# Tuning a minibinder against a Lactiplantibacillus transcription regulator

Target sequence: MICRLLAKHVIKDNQAMFIDPSTTTAYLPNYLTERQNIKVITDNLQFAVAANQMTNLTLFLTGGSLRPNSNSLLGSHTIQDIGMFRPQLAIVSCSTLDNTGAYIADMEQADVKIAMMRSARESILVADHTKFQSDNSDYIQLAKFPAWSTIVTDVAPADHFLNEMKRLGVKVIYPKAK

Starting binder sequence: LTPKQKRIYERRTKAFKRQIELYKQSPLMSPEQVKEAERELQIFKEEFEEDPDSFDPDSKKGNYKILGDPNYN

The two are predicted to dock like this:
Amino acid sequence: MICRLLAKHVIKDNQAMFIDPSTTTAYLPNYLTERQNIKVITDNLQFAVAANQMTNLTLFLTGGSLRPNSNSLLGSHTIQDIGMFRPQLAIVSCSTLDNTGAYIADMEQADVKIAMMRSARESILVADHTKFQSDNSDYIQLAKFPAWSTIVTDVAPADHFLNEMKRLGVKVIYPKAK
Amino acid sequence: LTPKQKRIYERRTKAFKRQIELYKQSPLMSPEQVKEAERELQIFKEEFEEDPDSFDPDSKKGNYKILGDPNYN
């Protein structure tokens, strides 16, 4: 759901982008078959494996450290590699969001996402419907709205959220109800 | 389906199938990740059958909303 909306409405030909995928967006390369000359900078091994098969994508996989059983590269070398680029987009995920901003519980993951958002010209937030909640364990703020120009989700958000994003000038992309 | 819609469906289906094969062969991917990729292929097929226009990057049709874009309601 989220991947088709990103591929249709957000990602354009001849763009460079950071992608910090979630489990939902790990399959995004499979949706980009009609796009041309896409450059991707990623810190994620799962995404890199998928993207490497695609001839229309040029991939930069960051350096850094892996945690055991993790697909994410983290740490100062990851952040240094991100700082080398100034792409059009940063496509990042979060653990939770509310009307104020997006949140996460892991500092090293937060540092990478913040570095991506700082270096890109425009930031896109991806979050499925399960993320629209407060969670006290997600104590690290990635940013406040309107730090992202666009939010992409899989279910229509609550009216109070849509009203706040409209007030802030943040685009929200979601599928219509069946 | 239009010829363009058929090409999109075929290309994306092929990309999913290659990804599933790479995951099955990779020591970095768990059995759970392989099952997830197989499920995502099935979800893609079902969503395409329901709304093929939403998968065409050049189409303005499709079952979605963009808050804050006057060209889409």

The target is a Lactiplantibacillus transcription regulator, or possibly one domain of it. The 73-residue binder lays two helices against a patch around target Y27, N30, Y31 and V49. A binder loop meets target K8, and a binder strand pairs with target V172, Y174 and K176. All structures and binding effects here come from computation, not experiment.

## Step 1: I8E+R12G+A15I+E40K

In the binder's helices, I8 touches target E34, R12 engages target Y31, T33 and E34, A15 meets target N30 and Q53, and E40 rests on target Y27. Is predicted binding impaired by I8E+R12G+A15I+E40K?

Yes, severely, and no reliable pose emerges. Glycine removes the salt bridge to target E34 and may loosen the helix, though any of these swaps could contribute.

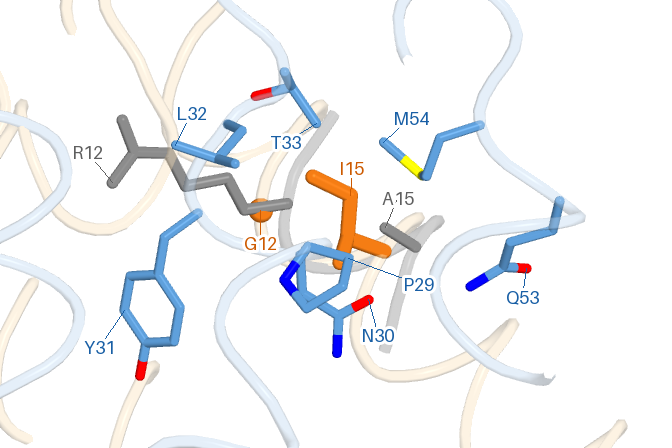
A15I and R12G laid onto the earlier pose near target N30, Y31 and T33, with old side chains gray, new ones orange and target residues blue. In every panel, a dashed line is a polar contact in that particular model; a bond that most other predictions lack is treated as absent in the text.

## Step 2: Q33N

Binder Q33, in the second helix, grazes target Y27, Q46 and N71. Does Q33N make a better, worse or equivalent binder?

Equivalent, by prediction, and it is not kept. The shorter amide only brushes target Y27 and Q46, suggesting a peripheral position.

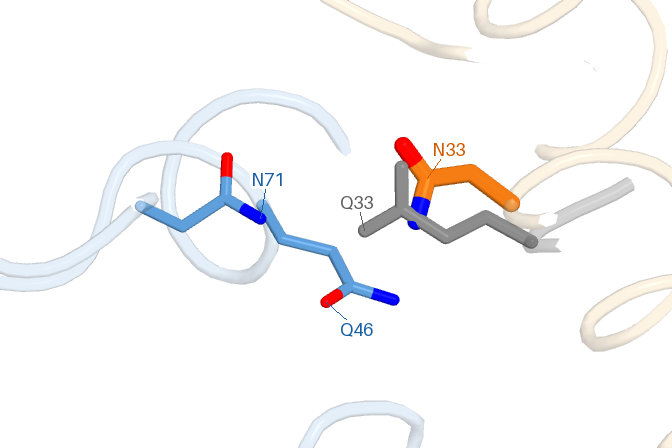
Q33N near target Q46 and N71.

## Step 3: A15N+K61D

Binder A15 sits against target N30 and hydrogen-bonds through its backbone to target Q53. The backbone of binder loop residue K61 bonds to target K8. Would A15N+K61D be a gain or a loss?

A predicted loss. Both bonds disappear, as does the one from binder D53 to target K8. Either swap may disturb the backbone's fit.

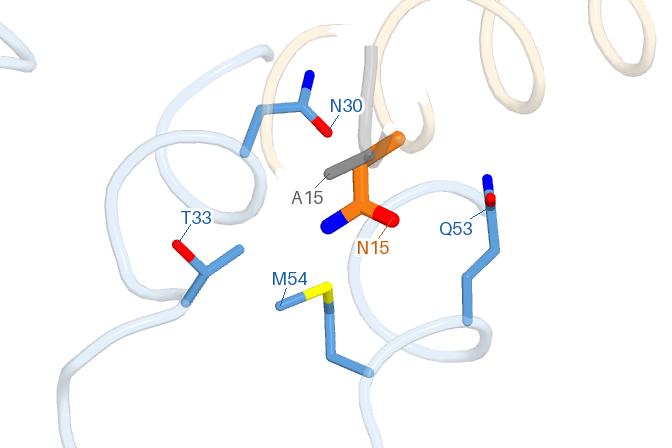
A15N beside target N30, T33, Q53 and M54.

## Step 4: L22R+A37I+D53V+I66L

Binder L22 touches target Q53, A37 touches target Y27, D53 bonds to target K8, and I66 lies against target H9 and I173. How does L22R+A37I+D53V+I66L fare against the working design, still the starting sequence?

It is predicted to fare worse. R22 adds a bond to the backbone of target V49, but L66 loses target H9, and binder Q19, Y23 and F55 also shed contacts. The losses may outweigh the additions.

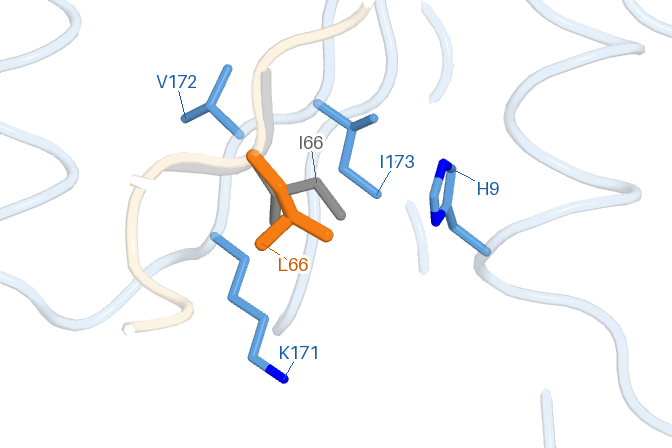
I66L near target H9 and I173.

## Step 5: Y23N+K61D

Binder Y23, in the first helix, covers target Q46 and V49 and hydrogen-bonds to the former, while K61 holds target K8. Would moving to Y23N+K61D improve binding?

No, it is a predicted setback, with no dependable pose. Losing the ring may hurt, but K61D, shared with step 3, could also be responsible.

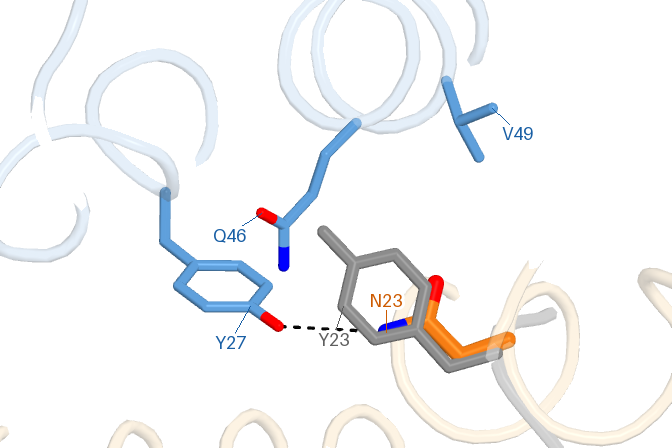
Y23N near target Y27, Q46 and V49.

## Step 6: R11H+F16I+Q19R+K65S

Binder R11 forms a salt bridge with target E34, F16 and Q19 both meet target Y27 and N30, and K65 pairs with target Y174. What does R11H+F16I+Q19R+K65S do to affinity?

Predicted affinity falls sharply, and the binder cannot be placed with confidence. Changing F16 and Q19 together plausibly disrupts the middle of the helical interface.

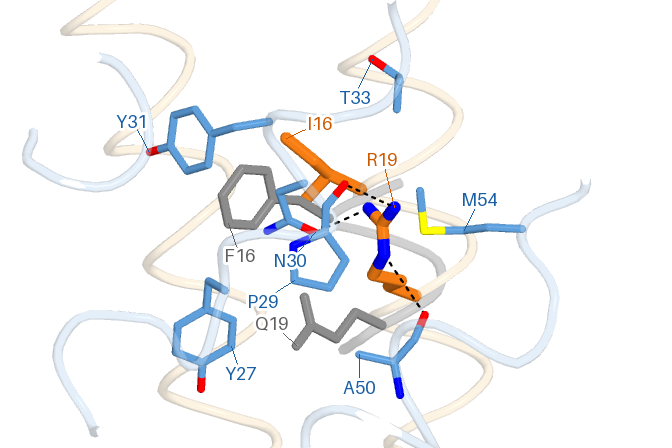
Q19R and F16I beside target Y27, N30, Y31 and A50.

## Step 7: S59T

Binder loop residue S59 hydrogen-bonds to target K8 through its backbone. Is binding impaired by S59T?

Not at all; predicted binding is enhanced, and S59T enters the working design. Threonine keeps that bond and adds one from its side chain. The extra bond does not persist in later models, so the branched side chain may also help by steadying the loop.

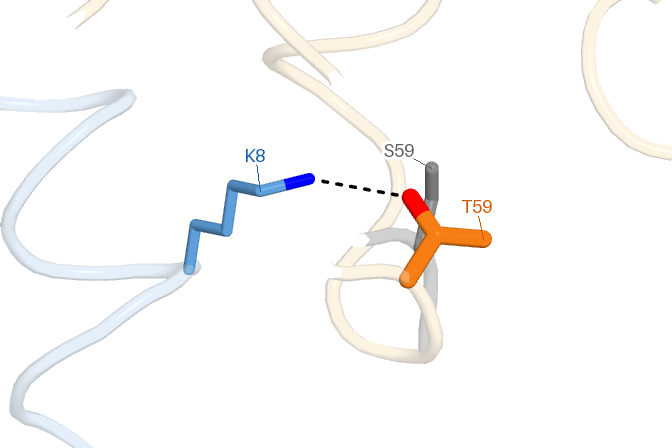
S59T beside target K8.

## Step 8: Y23F+F55H

Binder Y23 bonds to target Q46 and covers target V49, while F55, in the loop, leans on target R4 and Y31. Is Y23F+F55H better, worse or equivalent?

It is a much better predicted binder, and both swaps carry forward. F23 keeps the packing without the hydrogen bonds, and H55 here retains only target R4. The tyrosine hydroxyl appears dispensable, but the contacts do not explain so large a gain.

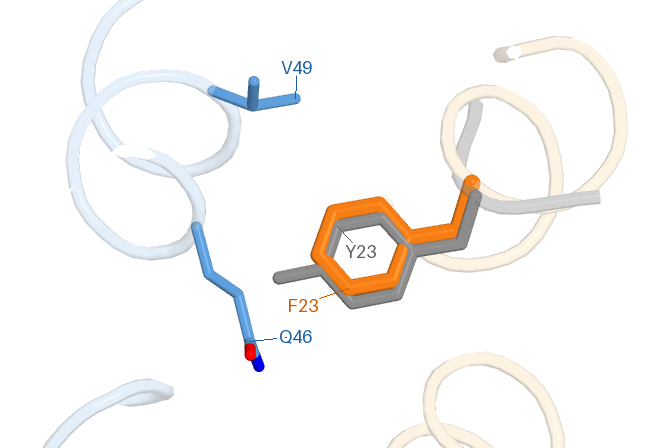
Y23F against target Q46 and V49.

## Step 9: A15E+Q19R+E36D+K65E

Binder A15 now touches target N30 and M54, Q19 bonds to target N30, E36 rests on target Y27, and K65 pairs with target Y174. Would A15E+Q19R+E36D+K65E be a gain or a loss?

A large predicted loss. E15 and R19 both lose target N30, reaching target T33 and A26 respectively. D36 nearly leaves target Y27, while E65 keeps the strand pairing. Larger side chains may fit poorly around target N30.

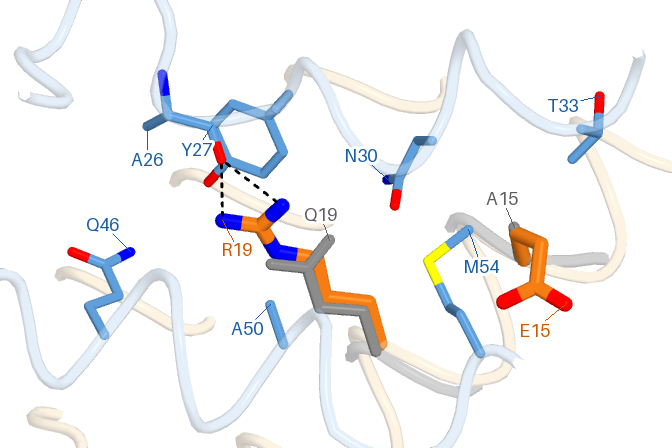
Q19R and A15E near target A26, Y27, N30 and T33.

## Step 10: R11S+R12L+E36W+N63Y

Binder R11 and R12 form salt bridges with target E34, E36 touches target Y27, and N63 bonds to the backbone of target K176. How does R11S+R12L+E36W+N63Y compare with the working design?

It fares far worse in the prediction, and its pose is uncertain. Removing both positive charges while adding bulky rings elsewhere may be too disruptive.

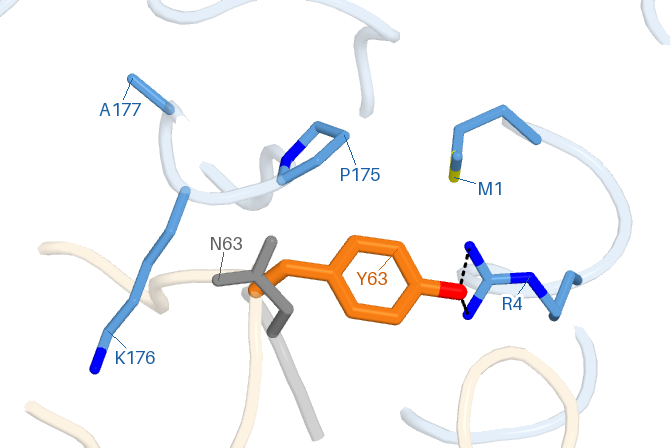
N63Y near target M1, R4 and K176.

## Step 11: I66L

Binder strand residue I66 nestles against target H9 and I173. Would adopting I66L alone improve binding?

No, it is a computed setback. Leucine keeps target I173 but loses target H9, as in step 4. The two side chains are the same size, so isoleucine's branching near the backbone probably fits better.

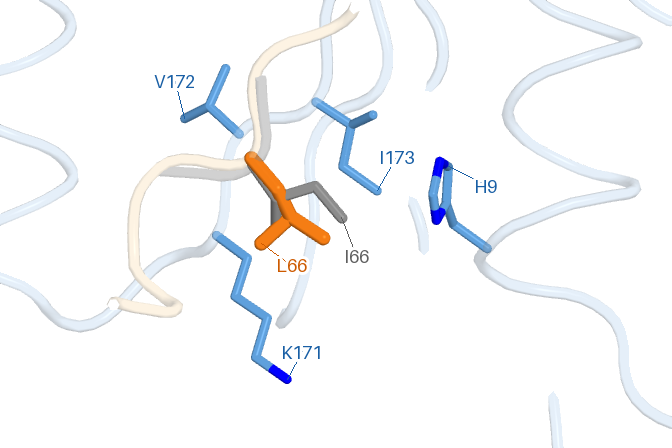
I66L beside target H9, V172 and I173.

## Step 12: F44E+K65T+L67M+D69L

Binder F44 touches target Y31, K65 lies along target Y174 and K176, L67 tucks against target L162, K166 and V172, and D69 skims target K171. How does F44E+K65T+L67M+D69L affect affinity?

Modelled affinity drops steeply. Strand pairing survives and E44 bonds to target Y31, but T65 and M67 lose packing against target K176 and V172 respectively. Binder R12 also loses its salt bridge. Backbone pairing alone seems insufficient.

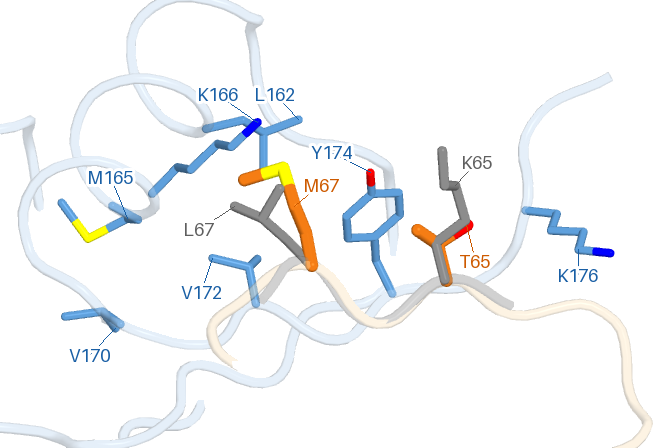
L67M and K65T near target L162, V172, Y174 and K176.

## Step 13: A15S

Binder A15, in the first helix, sits against target N30 and M54. Is binding impaired by A15S?

No, predicted binding is preserved, though alanine stays. Serine adds hydrogen bonds to target N30 and Q53, which may merely repay the cost of taking its hydroxyl out of water.

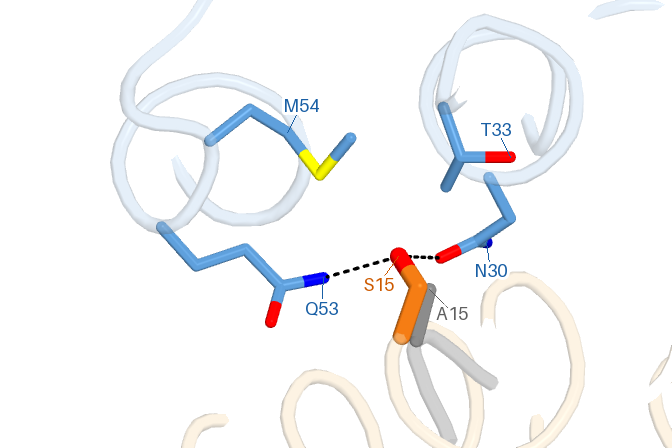
A15S beside target N30, Q53 and M54.

## Step 14: E50I

Binder E50, in the second helix, scarcely reaches target K178. Is E50I better, worse or equivalent?

Equivalent, as modelled, and it is set aside. Isoleucine makes similarly faint contact, so charge here seems to matter little.

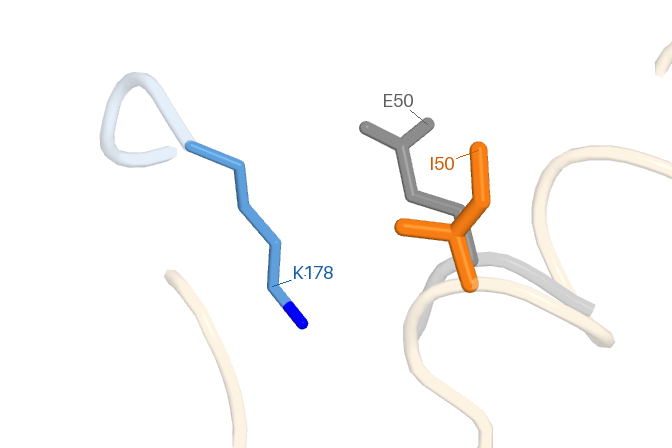
E50I near target K178.

## Step 15: D53Q+T59Y

Binder loop residues D53 and T59 both hold target K8 through their backbones. Would D53Q+T59Y be a gain or a loss?

A predicted loss. Y59 keeps its bond, but Q53 does not, and binder N63 loses some contact with target K176. These side chains may shape the loop even where the backbone makes the contact.

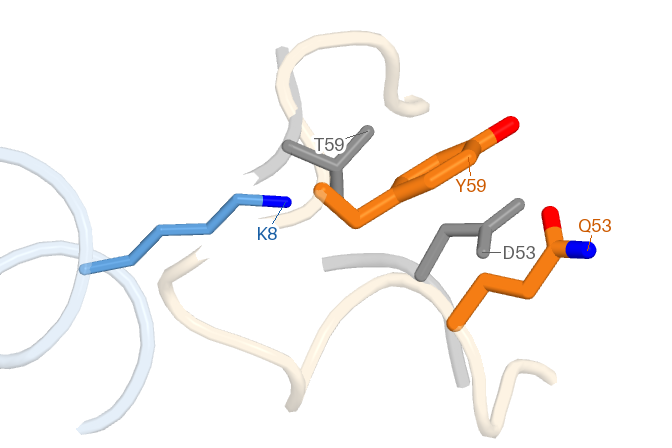
T59Y and D53Q around target K8.

## Step 16: R12Q+K14A+L22Q+E40Q

Binder R12 engages target Y31, T33 and E34, K14 has no steady partner, L22 touches target Q53, and E40 touches target Y27. How does R12Q+K14A+L22Q+E40Q fare against the working design?

It is predicted to fare better, and all four swaps are kept. Q12 gives up the salt bridge, keeps the bond to target Y31's backbone and bonds to target T33. Q22 adds packing against target V49, and Q40 stays on target Y27. Neutral amides seem to suit this surface, though no single swap can be credited.

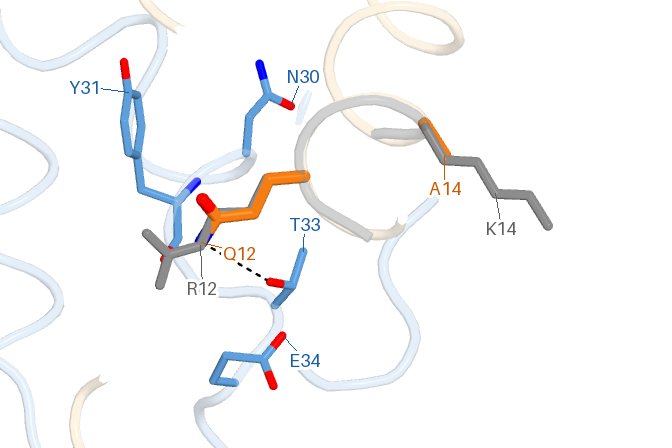
R12Q and K14A with target Y31, T33 and E34.

## Step 17: Q22E+H55F

Binder Q22 rests on target V49 and Q53, and H55 now touches both target R4 and Y31. Would switching to Q22E+H55F improve binding?

No, it is predicted to be a lateral change and is not adopted. E22 largely withdraws, while F55 keeps both partners. This hints that Y23F mattered more in step 8, although Q22E clouds the comparison.

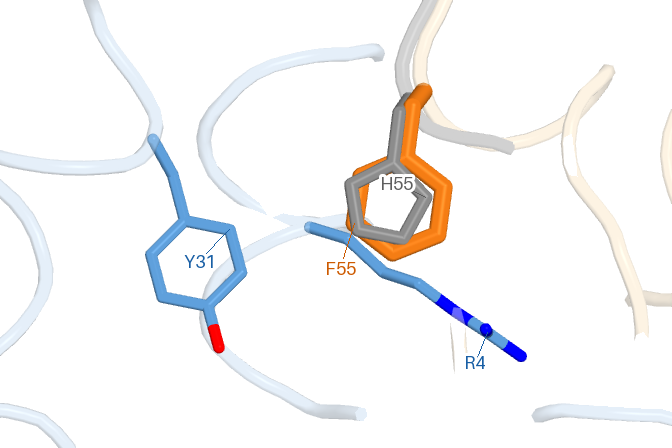
H55F beside target R4 and Y31.

## S59T+Y23F+F55H+R12Q+K14A+L22Q+E40Q

The best design overall comes from step 16. It is predicted to bind far better than the start, with a confidently modelled interface.

Final sequence: LTPKQKRIYERQTAAFKRQIEQFKQSPLMSPEQVKEAERQLQIFKEEFEEDPDSHDPDTKKGNYKILGDPNYN

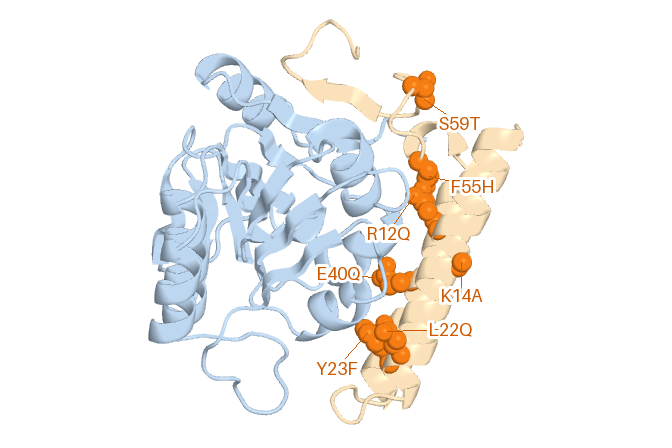
The final complex, with the target pale blue, the binder pale orange and changed side chains as orange spheres.

What does this target want from a binder? Along the first helix, the predictions favor keeping F16 and Q19 against target Y27 and N30, a small alanine or serine at 15, and phenylalanine at 23 over target Q46 and V49. Binder R11 retains the salt bridge to target E34, and glutamines work at 12, 22 and 40, at least together with K14A.

They also favor threonine at 59, in a loop whose backbone holds target K8, and a paired strand carrying I66 and L67. Binder positions 33 and 50 tolerate the swaps tried.

The clearest swap to avoid is I66L. Larger residues at 15, Q19R, K61D and replacements for D53 also accompany weaker predicted binding, though only in combinations.